# Changing a minibinder's interface with uS11c

The target is small ribosomal subunit protein uS11c.

Target sequence: MVQKIKTKKDKRIIPLGVVHIQSTFNNTIVTISDIKGDTLSWASAGSTGFKGARKSTPFAAQTAAEKAALDAVNLGLKKVEIVVKGQGSGRETAIRSIQGAGLEIISIKDITPVPHNGCRPPKRRRV

Starting minibinder: PFSPEEKRVLRSTIRMKARQIREAKRNGESPREYITGLEDMQEMLEEMGEPEFPELLEEAFNQ

The two are predicted to dock like this:
């Protein structure tokens, strides 16, 4: 007997998730997960069709964020916390695009490692 | 450096991309979007810190 219980692909309502915006000067990647860390959707500037220097533009960041957010909304996601890492040119544009896609932003947290006082570079190991 | 929570999400995302590549090939569809997404992720991991998950990335690219 063949078991096929997965024919019920219920669209569950996901009341809270996390949007991870990883933005460098070369690219922006948007990943949306639930609170347990299971990925719901993702997009990057490259995956949406941008190449080379165009991946570093705010428009590419907008496109990536829109795609990831719309996919998550279709899965039932309602509210998000945003976690931003990196100082790329598209980080603010990506945040605005998440809001524009219909997700309610309840908080924004910046986890970018930065030099303290600008006079001290980030600590790194030398081998 | 990535926190444990960040690493969990990165792992989950790589696995999702791997599945998407496999499913696209099985359906006769182009996996290019997902492969490009993996390339973007690999590149960014190198830019933001030490490379992470080399075995998992290799598996995902080899779908």

Every structure and outcome here is a computed view of the interface, not a laboratory measurement.

## Around the target's W42, N27, H20 and G46

The first change is K17I, in the binder's first helix, where the lysine lies against the target's W42. Predicted binding goes up, and this becomes the working design. I17 rests on the same tryptophan, while the binder's R8 gains a salt bridge to target D38 and a hydrogen bond to the backbone of target K36. A compact, beta-branched hydrocarbon may fit this ring better than a flexible, charged chain.

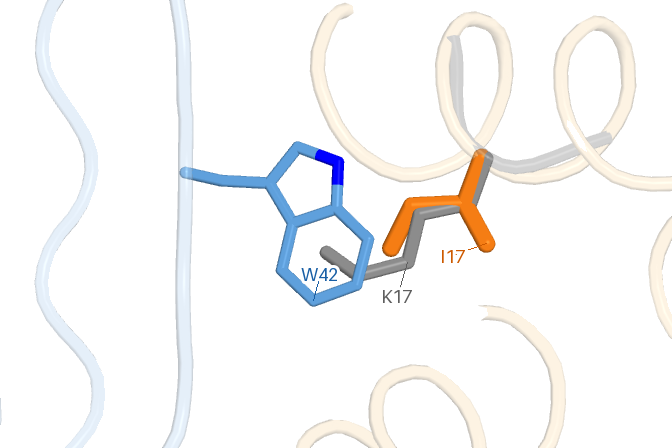
K17I beside target W42, with the old side chain gray, the new one orange and the target's residues blue. These views use one predicted model apiece and draw its polar contacts as dashes; the text follows the consensus of the predictions, so the two can differ.

D40T+E47I replaces two acids in the second helix. D40 hydrogen-bonds to the target's N27, S44 and G46 backbone and pairs with its K55; E47 hydrogen-bonds to target T24 and N26. Computed affinity decreases relative to the working design, so neither change is kept. T40 holds only N27, and I47 finds no steady partner. The lost polar contacts are the likely cost, though this design cannot apportion it.

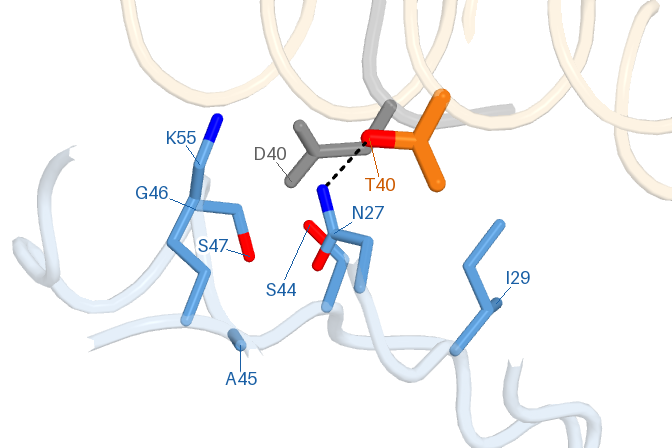
D40T among target N27, S44, G46 and K55.

In V9H+T36Y, the original valine touches the target's H20, S33 and G37, and the threonine meets its G46. This binder should bind about as avidly as the working design, which stays in place. H9 keeps H20 and a backbone hydrogen bond to target T39 but leaves S33 and G37. Y36 still meets G46, so the larger ring apparently finds nothing extra to hold.

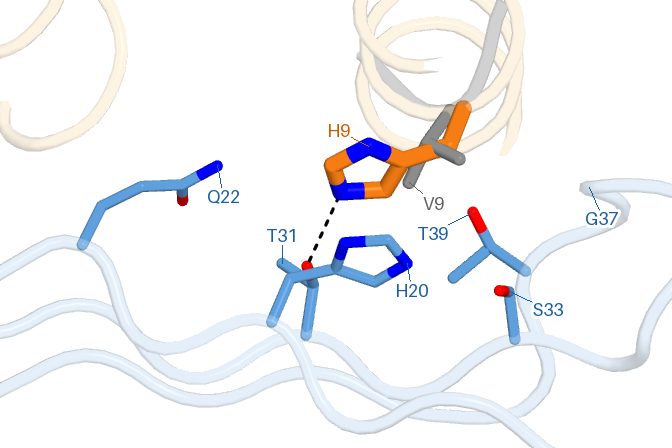
V9H near target H20, S33, G37 and T39.

T36D+E58Q changes that same threonine beside target G46, along with a third-helix glutamate that has no steady target contact. The variant is predicted to associate more readily, and both changes join K17I in the working design. D36 stays against G46 and adds a salt bridge to target K51, while Q58 remains unengaged. The new charge pair is a plausible reason, although neither change is tested alone.

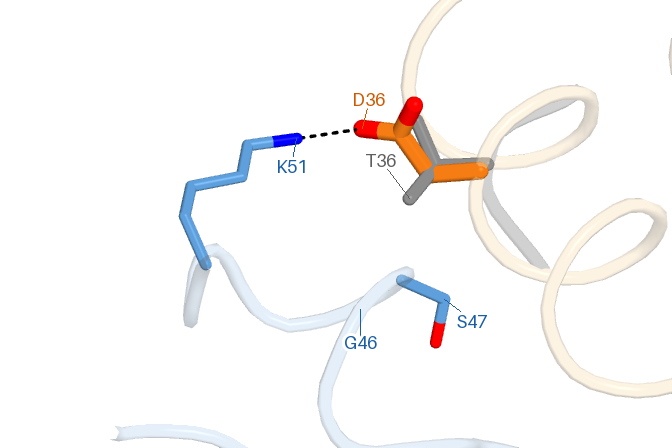
T36D with target G46, S47 and K51.

## The binder's first helix and its neighbours

R22K exchanges one positive side chain for another at a first-helix position with no lasting target contact. When it is applied, binding should weaken, so arginine stays. K22 has no steady target partner either, and the contacts do not explain the result.

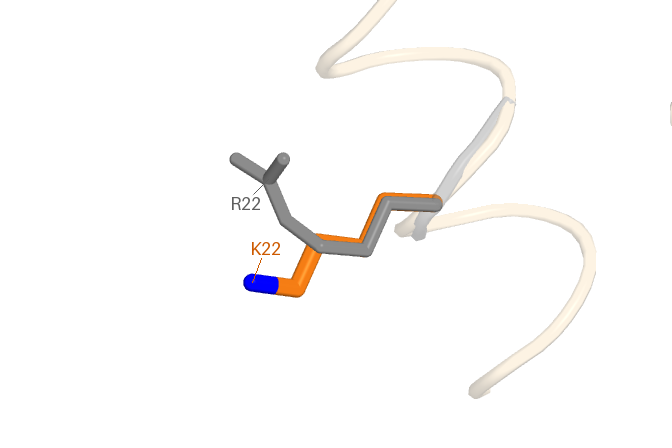
R22K, with no target residue close enough to draw.

V9H+S12Q alters the valine against target H20, S33 and G37, and a serine that hydrogen-bonds to both the backbone and side chain of target T39. Modelled affinity falls, and the pair is dropped. H9 now hydrogen-bonds to the target's T31, T39 and G37 backbone, while Q12 leaves T39 for target D38. Since V9H is tolerated alongside T36Y, suspicion falls on the loss of the serine's bonds, though the histidine also sits differently here.

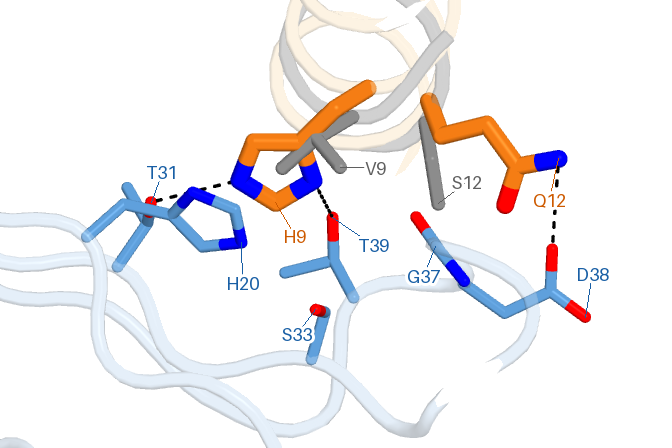
V9H+S12Q near target H20, T31, D38 and T39.

I17L+G37A changes the isoleucine on target W42 and a second-helix glycine that only grazes target W42, S44 and S47. Predicted binding goes down sharply, and both are discarded. L17 and A37 each touch W42, as the binder's Q20 and E33 now do, so more contact need not mean a better fit. The added methyl or the altered branching may disturb how the helices settle around the ring.

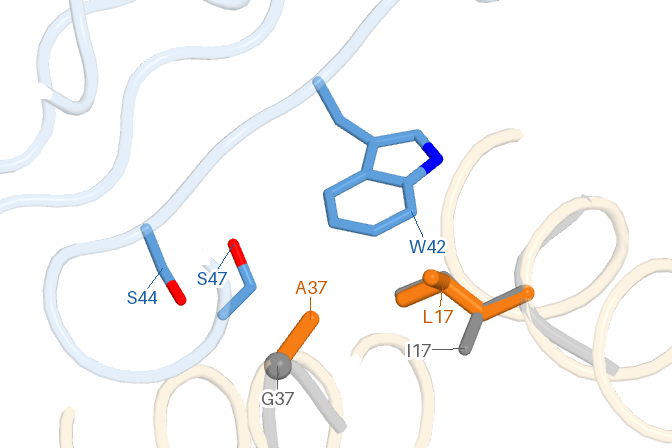
I17L+G37A beside target W42, S44 and S47.

M16V+D40E shortens a methionine lying on target T39 and W42 and lengthens the aspartate bonded to target N27, S44, G46 and K55. Computed affinity decreases greatly, leaving the working design as it is. V16 reaches only T39. E40 keeps the polar partners but no longer lies against target I29, and the binder's D36 slips off target G46. Poorer packing at either site could be responsible.

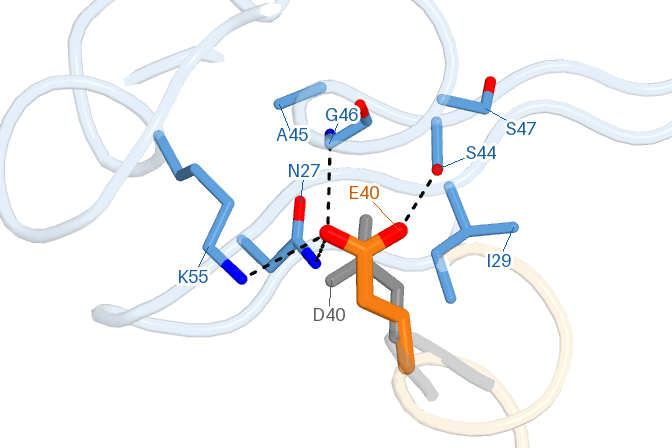
D40E among target N27, I29, S44, G46 and K55.

## The target's N26, N27 and T39 patches

E47K reverses the charge of the second-helix glutamate that hydrogen-bonds to target T24 and N26. The binder should hold the target about as avidly as before, and the change is not adopted. K47 merely brushes N26, so those hydrogen bonds seem dispensable. This points to position 40 as the likelier source of the loss with D40T+E47I.

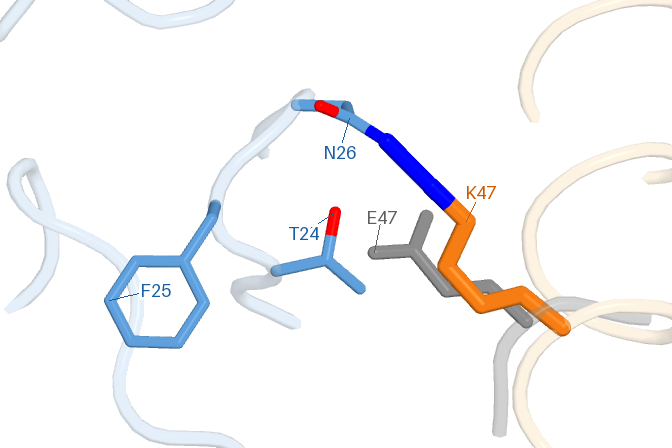
E47K beside target T24, F25 and N26.

Y34L+D40N replaces a second-helix tyrosine on target W42 and neutralizes the aspartate paired with target K55. This variant is expected to associate far less readily and is set aside. L34 still touches W42. N40 preserves the hydrogen bonds but loses the salt bridge and the contact with target I29. That suggests the charge matters, although removing the aromatic ring may contribute too.

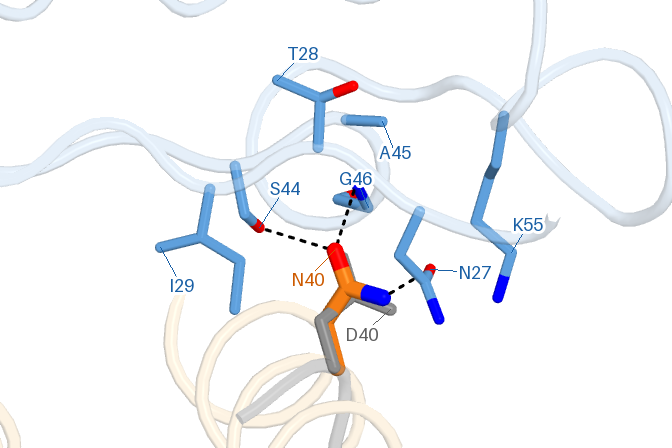
D40N among target N27, S44, G46 and K55.

A18G removes a methyl group from the first helix, at a site with no steady target partner. Binding should persist essentially unchanged, and the working design keeps alanine. G18 also stays out of the interface. Glycine generally makes a helix less stable, but no such cost is evident here.

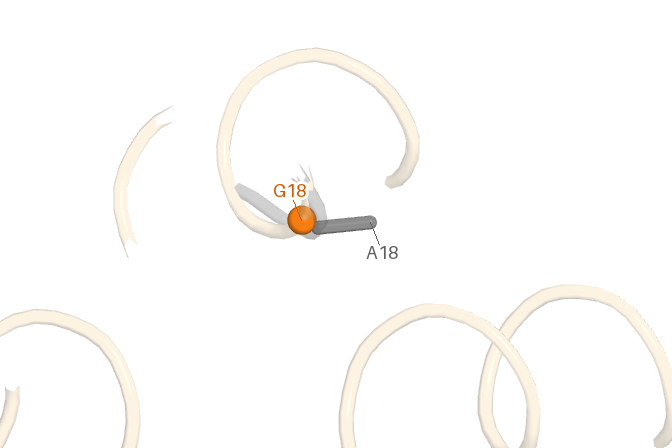
A18G, with no target residue within drawing distance.

S12H+M16I changes the serine bonded to target T39 and the methionine spanning target T39 and W42. Predicted affinity stays about where it is, and neither is carried forward. H12 keeps the hydrogen bonds to T39 and leans on target D38, while I16 touches only T39. The contrast with Q12 suggests that bonding to T39 matters more than size at position 12.

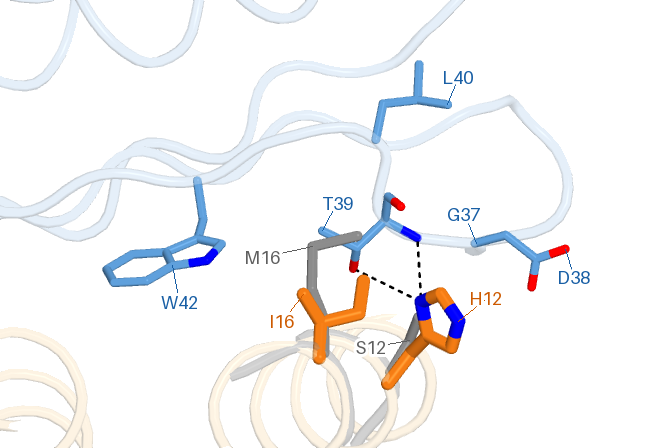
S12H+M16I near target D38, T39 and W42.

D40E now comes alone, adding a methylene to the acid that sits among target N27, I29, S44, G46 and K55. Modelled binding goes down, so aspartate remains. E40 retains the hydrogen bonds and salt bridge but loses close packing with N27, I29 and S44, implying that length matters as well as charge. The larger drop with M16V+D40E suggests a further cost from valine. Losing target W42 hardly explains that cost, since the tolerated I16 loses it too.

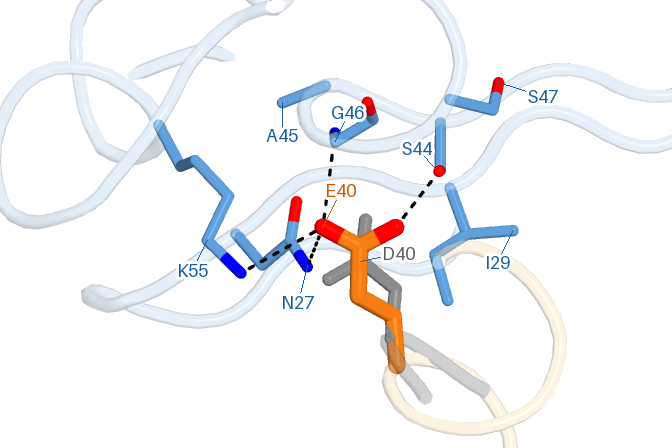
D40E with target N27, I29, S44 and K55.

R8T+D40Y changes a first-helix arginine resting on target G37 and the aspartate linking target N27, S44 and K55. Expected affinity decreases steeply, and the pair is rejected. T8 still touches G37. Y40 hydrogen-bonds to the target's K51 and F50 backbone, abandoning the aspartate's bonds and salt bridge. The ring is probably too large for the original site, though R8T may share the blame.

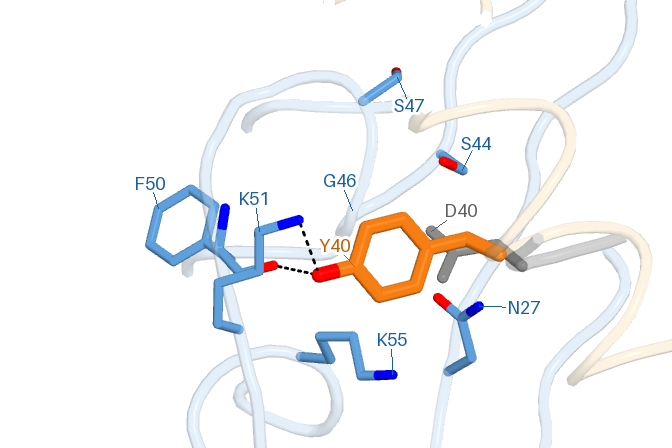
D40Y among target G46, F50, K51 and K55.

## Around the target's Q22, T24 and K85

In P1G+M48Y, the terminal proline hydrogen-bonds through its backbone to target K85, and the second-helix methionine lies across target Q22, T24 and K85. This binder should bind about as avidly as the working design, which is retained. G1 makes the same backbone bond, which needs no particular side chain. Y48 trades Q22 and T24 for target P113, perhaps an even exchange.

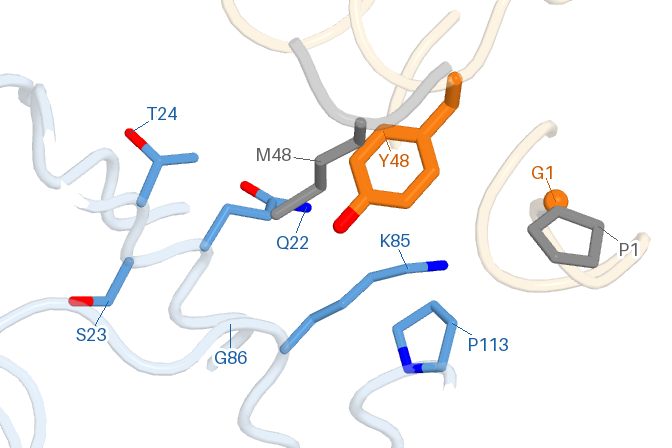
P1G+M48Y near target Q22, T24, K85 and P113.

D40L+M44Q makes the aspartate facing target N27, S44 and K55 nonpolar, and puts an amide in place of the methionine covering target Q22, T24 and I29. The variant is predicted to associate much less readily and is not kept. L40 touches only N27, and Q44 only I29. Leucine cannot supply the acid's polar bonds, and glutamine covers less of the target's strands, so both may hurt.

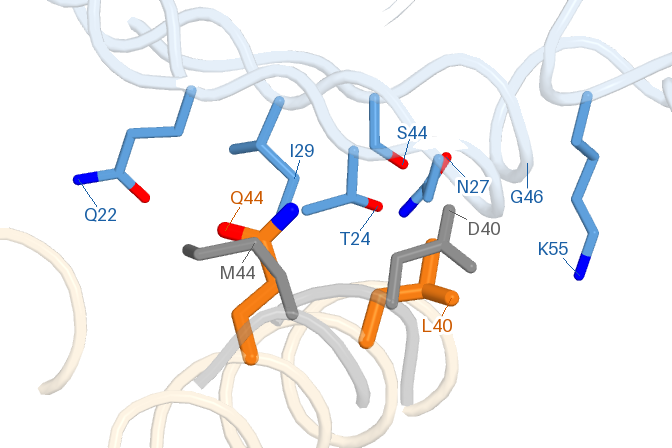
D40L+M44Q among target Q22, T24, N27, I29 and K55.

F2N+E23D replaces a loop phenylalanine lying against target K85 and shortens a first-helix glutamate with no steady target contact. With these changes, binding should strengthen, and both enter the working design. N2 hydrogen-bonds to K85 as the binder's P1 gives up its own bond there, while D23 has no steady partner. An amide may suit the lysine's charged tip better than a ring does, though E23D could also contribute.

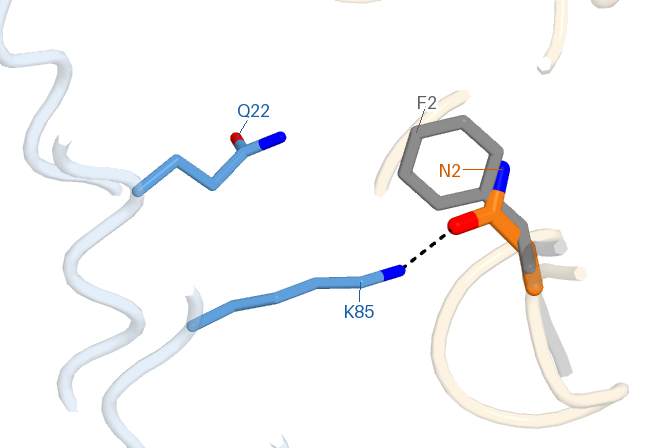
F2N beside target Q22 and K85.

N2F+M48F reverts the asparagine bonded to target K85 and replaces the methionine on target Q22, T24 and K85. Computed affinity falls, so the working design stands. F2 again rests against K85 without a side-chain hydrogen bond, and F48 touches target T24, K85 and G86. The binder's M44 also loses target T24 and N27. Either change might account for the decline.

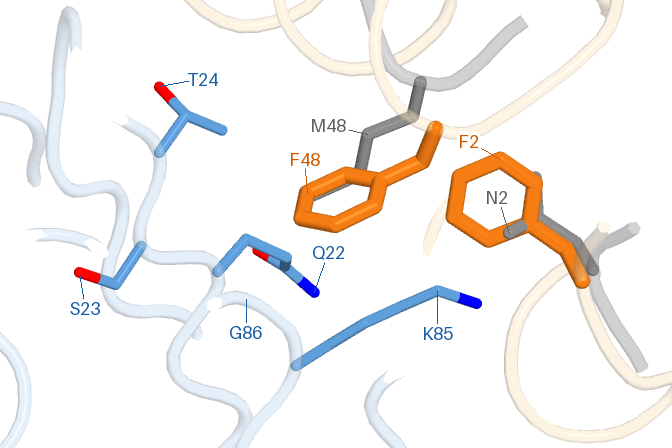
N2F+M48F near target Q22, T24, K85 and G86.

M48F alone replaces the methionine over target Q22, T24 and K85 while leaving the binder's N2 in place. Predicted binding stays roughly put, and methionine is retained. F48 again meets target T24, K85 and G86. The preceding loss therefore probably comes from N2F, alone or in combination, which supports a role for the asparagine.

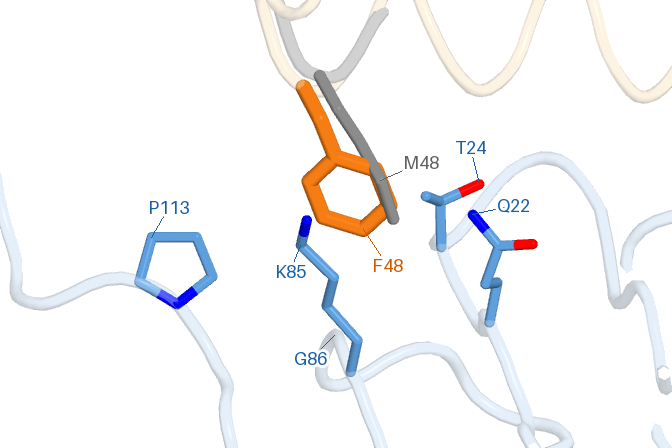
M48F with target Q22, T24, K85 and G86.

## The whole interface

The best design carries F2N+K17I+E23D+T36D+E58Q. It is predicted to bind far better than the starting minibinder, and its interface is modelled with confidence.

Final sequence: PNSPEEKRVLRSTIRMIARQIRDAKRNGESPREYIDGLEDMQEMLEEMGEPEFPELLQEAFNQ

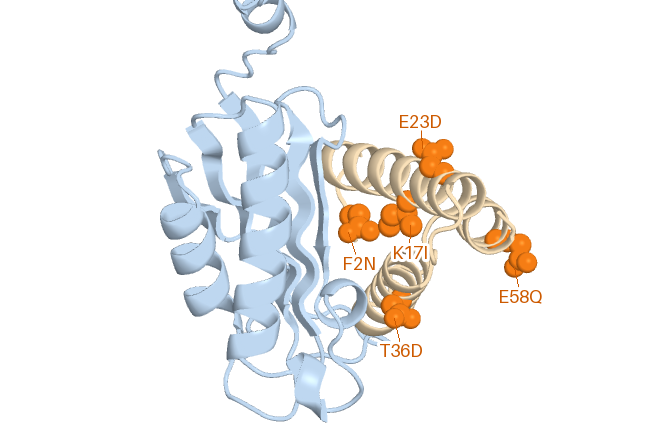
The final complex, with the target pale blue, the binder pale orange and side chains that differ from the start as orange spheres.

The predictions favor, most consistently, a short acid at binder position 40, where aspartate links the target's N27, S44, G46 backbone and K55. They also favor isoleucine at 17 against target W42, asparagine at 2 bonded to target K85 and, on evidence from a paired change, aspartate at 36 facing target K51. Paired changes likewise suggest keeping a hydrogen-bonding partner for target T39 at binder position 12, methionine at 44 over the target's strands, and the binder's Y34 and G37 near target W42.

Binder positions 47 and 48 look more forgiving, accepting lysine and aromatic rings respectively without predicted gain. The changes to avoid are lengthening or neutralizing the binder's D40, combining I17L with G37A, and probably placing valine at 16 or glutamine at 12. The predictions also favor leaving the binder's R22 alone, even though it has no steady contact with the target.